# A helical minibinder against a Microbacterium DUF427 protein

The target, a DUF427 domain-containing protein from Microbacterium: MQAVFEGTVIANADDADVVVVEGDRYFPPTSITEGVLQAGSTSDSPSGQGERQSYAIRVGEQDHEDLAWAHLHPSAEAVERAGVDFSGYVAFAPAVTVREGVVPQEGALP

The starting minibinder, 81 residues long: NPLALLRGGRLTRRDVRVLLLYLMRTQRRLVRSARARREYHRILMSIIRYLRAGLVRLSIASELAVIAAKRNYARAVAANQ

Computed backbone of the complex, before any changes:
């Protein structure tokens, strides 16, 4: 599964390592492209999953505010529904394209 | 050998990222293997010690990976009590 913003792959993980919570895909933090996540305008938002921490996404030396978030301590209910403790996993705003499967570059074999 | 990085002197930001990737790849073994839990814990505590002492500064993604690793260890310990 890949996350892509403005033609740049910003996260790449096996589909099995991505956690789906209420329709959002949460990527392992180790799958995030180095240098992409930046501190942004902090906005602790209540949610059904617990408070979320927002981040900016840096692509092309520009920071794009509020395009990513993580739950540092998701609620017990959210963890139980997900079946995985997704603390520190990163989801992306709709402006970020998420593709299922590891899509090889053009010409690669399956 | 990830344990060789712990013995090779001061951990760099890059070394910590390599160790965090190793922790992620081995986390599925933690419930069933006490040896895996001990190795995982040793690595994790070394990273945390460096962070607390201010000896390394991590990217935000790597800081989130430390949070995830701490939660994975705690859950594996709880599952084995």
């Amino acid at each position: 599964m890949q996350a892509v913003f403005e033609g740049t792959v910003i996260a790449n993980a096996d589909d099995a390592d991505v956690v789906v919570v209420e329709g959002d895909r949460y990527f392992p933090p180790t799958s995030i492209t180095e240098g992409v996540l930046q501190a942004g305008s902090t906005s602790d938002s209540p949610s059904g999953q617990g408070e979320r921490q927002s981040y900016a996404i840096r692509v092309g030396e520009q920071d794009h505010e509020d395009l990513a978030w993580a739950h540092l301590h998701p609620s017990a209910e959210a963890v139980e529904r997900a079946g995985v403790d997704f603390s520190g996993y990163v989801a992306f705003a709709p402006a970020v394209t998420v593709r299922e499967g590891v899509v090889p570059q053009e010409g690669a074999l399956p | 050998n990830p344990l060789a990085l712990l013995r090779g002197g001061r951990l760099t930001r890059r070394d910590v990222r390599v160790l965090l990737l190793y922790l992620m790849r081995t986390q599925r073994r933690l419930v069933r293997s006490a040896r895996a839990r001990r190795e995982y814990h040793r690595i994790l505590m070394s990273i945390i010690r460096y962070l607390r002492a201010g000896l390394v500064r991590l990217s935000i993604a790597s800081e989130l990976a430390v949070i995830a690793a701490k939660r994975n260890y705690a859950r594996a310990v709880a599952a084995n009590q």

No binder described here was made or tested, so every structure and binding effect is a prediction.

The site consisted mostly of target loops, with short pieces of helix and strand. Binder helix 4 lay across it, placing I60 against target L37, Q38, A39 and Y55, and L64 against target P29, Y55, A70 and G88. Binder A61 and A65 met target I32 and P29, respectively. Farther along, binder R71 and R75 reached target D85. From helix 2, binder R17 paired with target E34, and binder L21 rested on target T30.

Each mutant was compared with the incumbent, the best design up to that point, and only a superior mutant passed its change on.

## The middle of helix 4 and its neighbor, helix 2

The binder change L64->G gave a mutant far inferior by the score. Leucine had sat among target P29, Y55, A70 and G88, whereas the glycine mutant could not be placed reliably on the target. Glycine offers no side chain for packing and also destabilizes helices, so either effect may have contributed.

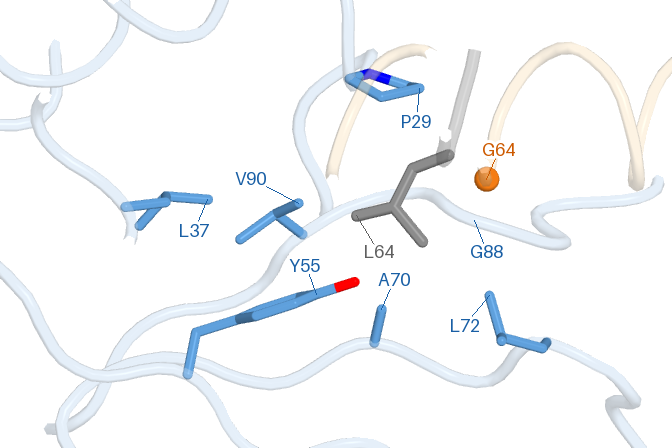
L64->G near target P29, Y55, A70 and G88, with the old side chain in gray, the new residue in orange and the target residues in blue. Only one of the repeated predictions is pictured each time, with dashes for its possible hydrogen bonds; only those that persist from model to model count as bonds in the text.

L64->V was also far inferior. Valine still touched target P29, Y55 and G88 but not A70. Elsewhere, binder R71 lost its salt bridge to target D85, and gains such as a hydrogen bond from binder Q27 to target Y89 did not compensate. Hydrophobicity alone seemed insufficient here, since leucine both reaches farther than valine and suits a helix better.

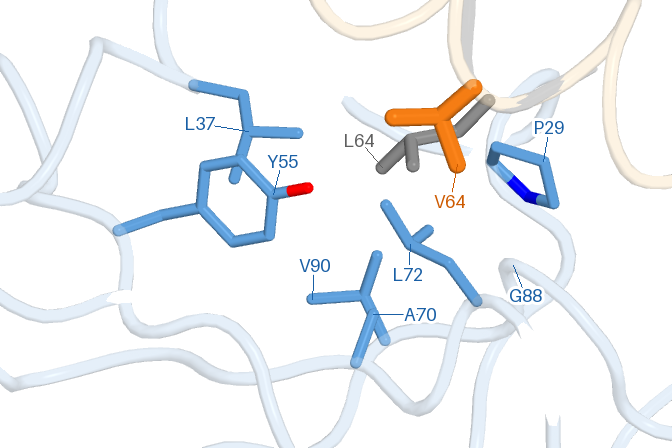
L64->V among target P29, Y55, A70 and G88.

On helix 2, L21->R was superior by the score and became the incumbent. Arginine lay against target T30 as leucine had, while binder M24 gained contacts with target T30 and Y89. Arginine's long stem can pack while its charged tip stays in water. No new salt bridge appeared, so the benefit may have come from the way the helix settled.

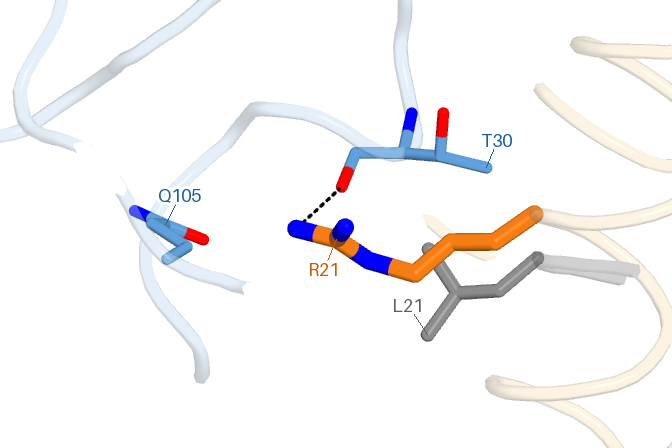
L21->R with target T30 and Q105.

A68->S left the score about level and was not kept. Alanine had only grazed target S87, and serine formed a hydrogen bond to that residue's backbone. Binder M24 and R71 also gained contacts with target P29 and P74, respectively. A hydroxyl must give up water to make such a bond, which may have offset the gain.

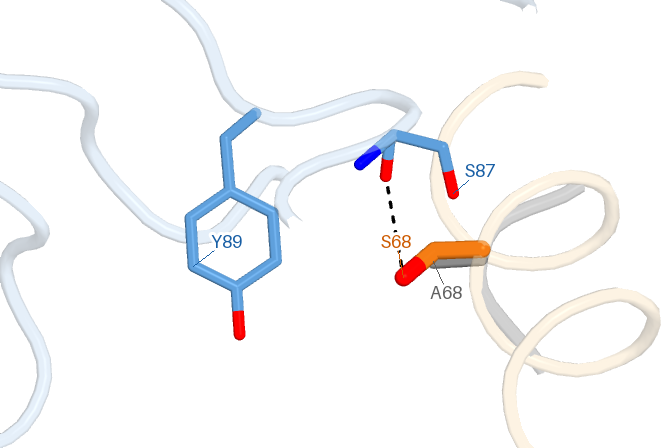
A68->S beside target S87 and Y89.

The A61->M mutant was inferior to the incumbent. Alanine had lightly brushed target P29, I32 and L37, while methionine pressed against target P29 and T30. More packing was not an advantage here, perhaps because a small residue let helix 4 lie closer to the surface.

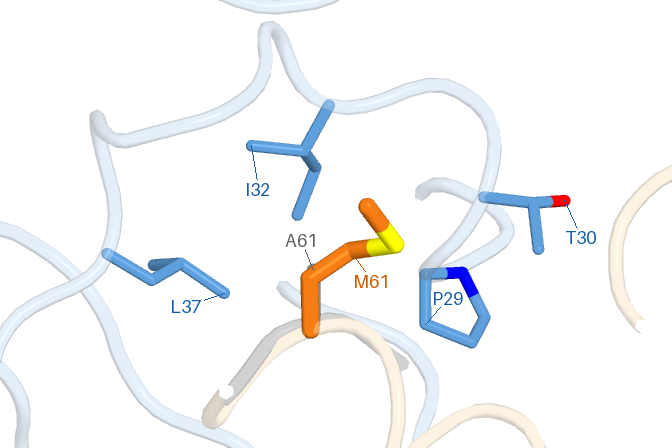
A61->M with target P29, T30, I32 and L37.

## Charged contacts and the periphery

Reversing a binder charge with R17->E made little difference to the score, and the incumbent stayed. The salt bridge to target E34 disappeared and glutamate found no lasting partner, while binder R75 gained a contact with target V79. The original pair apparently contributed little, as is common for salt bridges exposed to water.

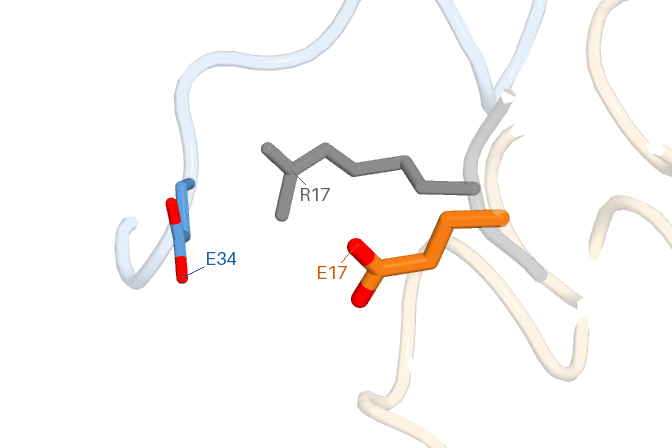
Binder R17->E next to target E34.

R71->L proved far inferior by the score. Arginine had packed against target D85 and S87, forming a salt bridge with the first and a hydrogen bond with the second. Leucine can make neither polar interaction, which plausibly explains why the mutant had no dependable placement on the target.

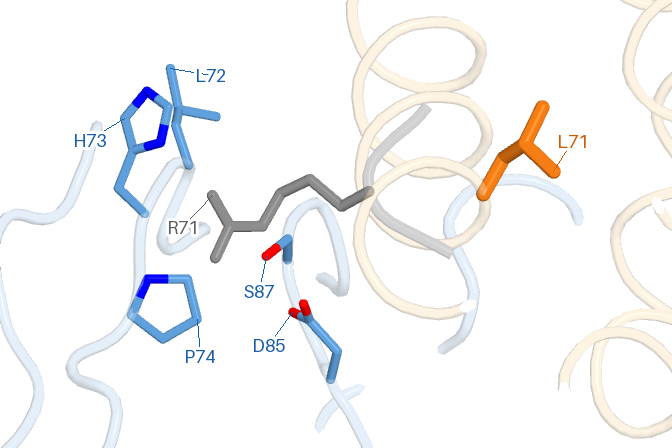
R71->L, laid onto the earlier design's pose, with target H73, D85 and S87.

In binder helix 3, S46->H scored about the same as the incumbent and was set aside. Neither serine nor histidine made a persistent contact with the target, consistent with a position outside the interface.

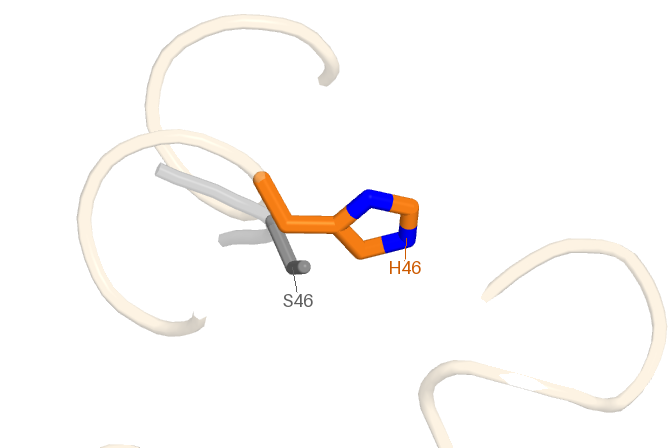
S46->H, with no target residue near enough to be drawn.

With L20->D, the design was inferior by the score. Both side chains merely skimmed target T30, but binder M24 lost its contact with target Y89. Leucine may have helped to position helix 2, a role poorly suited to aspartate, which is charged and a weak helix former.

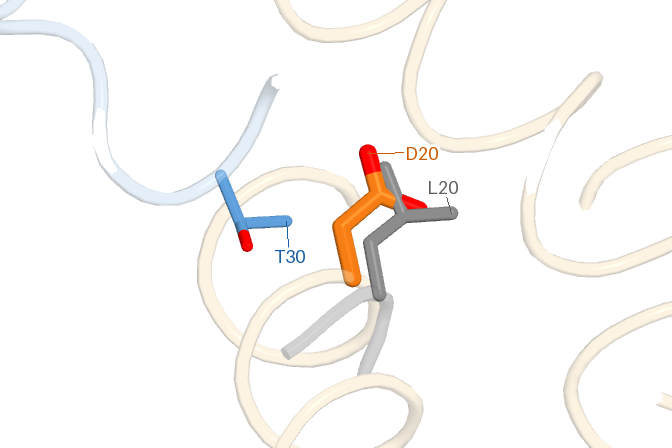
L20->D beside target T30.

## Along the face of helix 4

I67->N yielded an inferior mutant. Isoleucine's light touch on target L72 was lost, as were the hydrogen bond from binder R71 to target S87 and the contact of binder M24 with target Y89. Those binder residues gained contacts with target P74 and P29, respectively. A nonpolar side chain at 67 may therefore have steadied the surrounding interface.

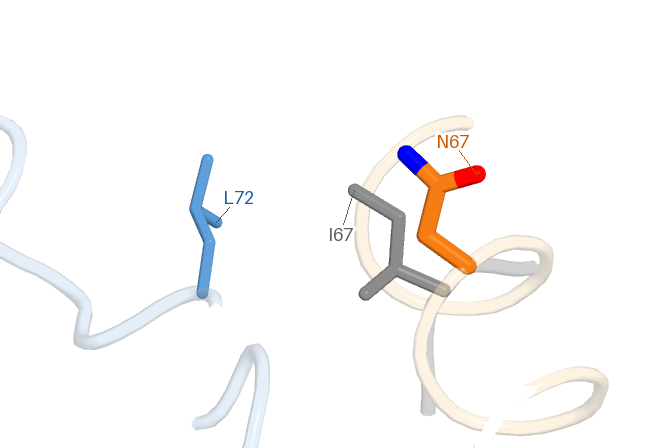
I67->N beside target L72.

The score placed R75->P below the incumbent. Arginine had formed a salt bridge with target D85, whereas proline held no stable contact. Binder I67 picked up target S87, but binder M24 parted from target Y89. Because proline also disrupts backbone hydrogen bonding in a helix, the cost could not be assigned to the lost charge alone.

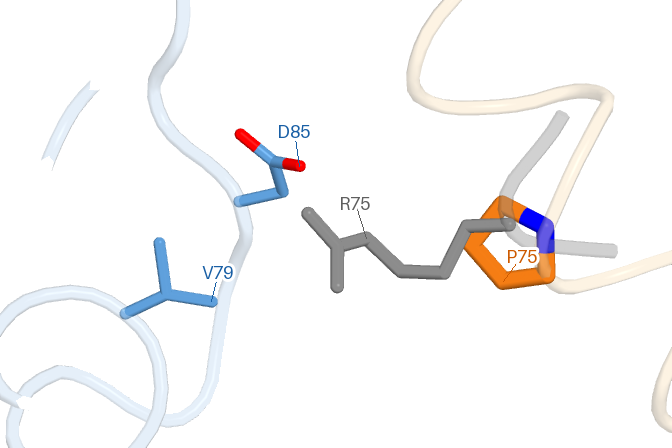
R75->P with target V79 and D85.

A61->F was far inferior by the score. Where alanine had fitted beside target P29, I32 and L37, phenylalanine left the binder without a convincing bound arrangement. Together with the methionine result, this suggested limited room, with a rigid ring harder to accommodate than a flexible chain.

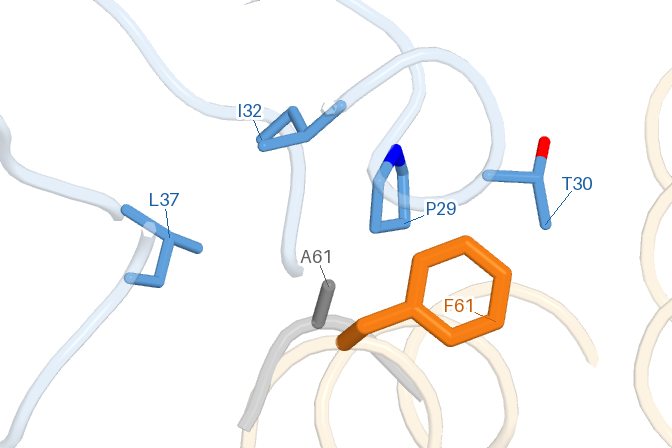
A61->F among target P29, T30, I32 and L37.

The R71->Y mutant was likewise far inferior. Tyrosine lay against target H73 and S87 and hydrogen-bonded to H73, but it gave up arginine's salt bridge to target D85 and hydrogen bond to S87. The new contacts were apparently a poor exchange for the old.

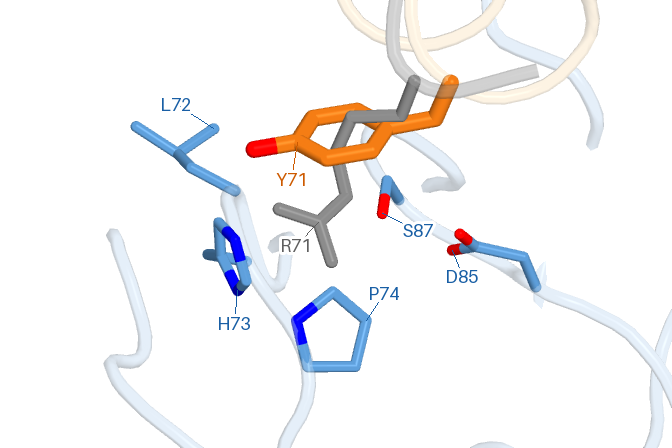
R71->Y with target H73, D85 and S87.

R71->T was inferior by the score, though less severely. Threonine remained against target D85 and S87 without the salt bridge or hydrogen bond. Keeping that packing may have softened the loss. Leucine, tyrosine and threonine all lack a positive charge, which pointed to the pairing with D85 as an important part of arginine's role.

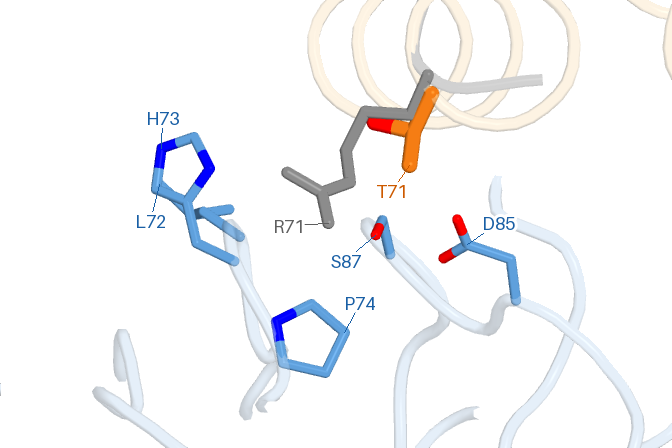
R71->T with target H73, D85 and S87.

## Along the face of helix 2

M24->H was superior by the score and joined L21->R in the incumbent. Methionine had rested on target T30 and Y89. Histidine packed against target P28 and formed a hydrogen bond to target D17. Its ring combines a flat surface with polar nitrogens, which probably suited a spot where a proline lay near a carboxylate.

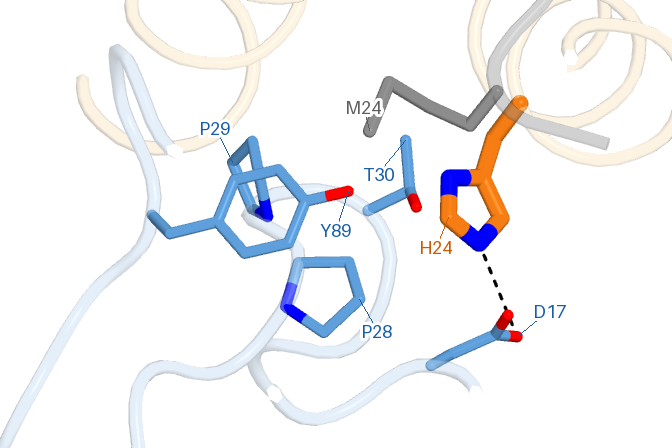
M24->H with target D17, P28, T30 and Y89.

L20->F gave a mutant far inferior to this incumbent. Phenylalanine made fuller contact with target T30 than leucine had, but binder R21 lost T30 and binder A61 lost target I32. The ring may have wedged the surfaces apart. Taken with the aspartate result, this suggested that position 20 needed both moderate size and nonpolar character.

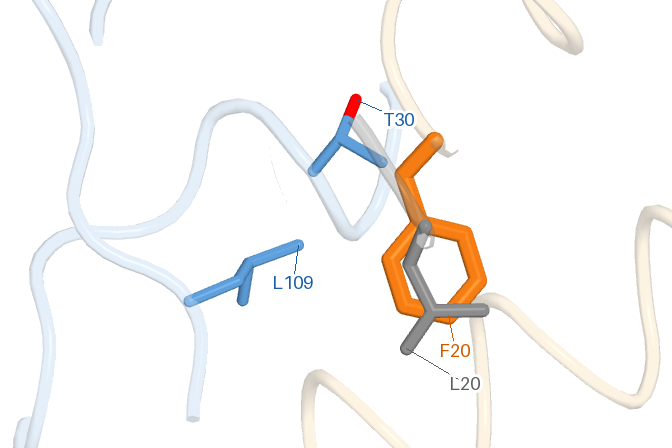
L20->F with target T30 and L109.

Q27->R was superior by the score and was carried forward. Glutamine had made only glancing contact with target Y89, while arginine formed a salt bridge with target D17. Its greater length and positive charge probably let it reinforce the interaction that binder H24 already made with that acidic residue.

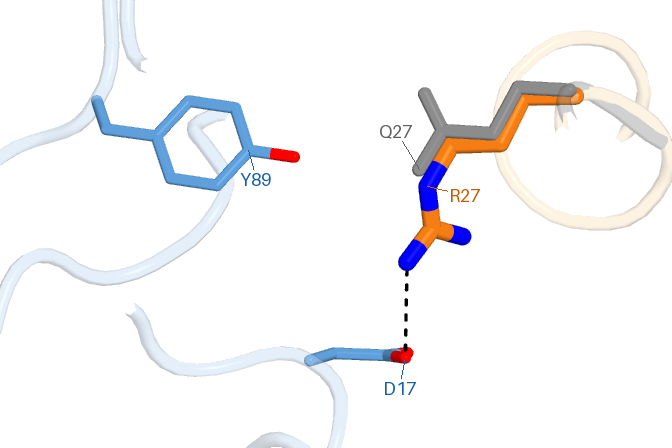
Q27->R with target D17 and Y89.

## The interface as a whole

The best design, L21->R/M24->H/Q27->R, was far superior to the start by the score: NPLALLRGGRLTRRDVRVLLRYLHRTRRRLVRSARARREYHRILMSIIRYLRAGLVRLSIASELAVIAAKRNYARAVAANQ

Its interface was predicted with confidence. Besides H24 and R27, the unchanged binder residue R28 also engaged target D17, through a salt bridge, and hydrogen-bonded to the backbone of target A16.

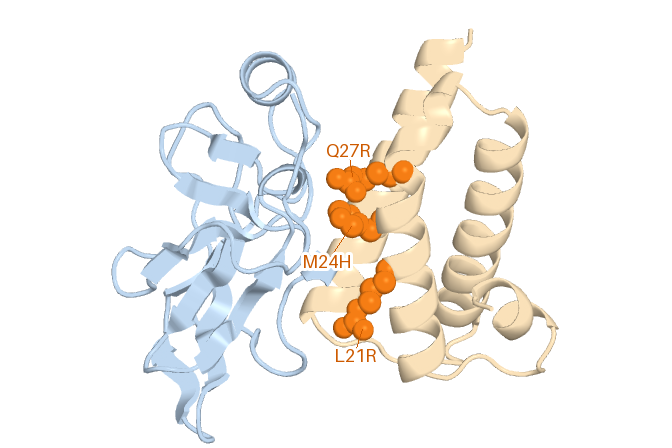
The whole final complex, with the target in pale blue, the binder in pale orange and the side chains of L21->R/M24->H/Q27->R as orange spheres.

The predictions favored a binder with a hydrophobic center and polar partners for the target's acidic D17 and D85. At the center, binder position 64 called for leucine against target P29, Y55, A70 and G88, with a small alanine at 61 and a nonpolar isoleucine at 67. Binder I60 and A65 also packed there but were never varied. Toward target D85, arginine was favored at binder positions 71 and 75. Toward target D17, the preferred residues were a hydrogen-bonding histidine at 24 and a positively charged arginine at 27, while arginine at 21 lay on target T30.

The predictions disfavored shortening binder L64, enlarging A61, making I67 polar, removing the charge of R71, placing proline at 75, and replacing L20 with an acidic or aromatic residue. The changes tried at binder positions 17, 46 and 68 mattered little. An added contact was no guarantee of improvement, especially when it came at the expense of existing ones.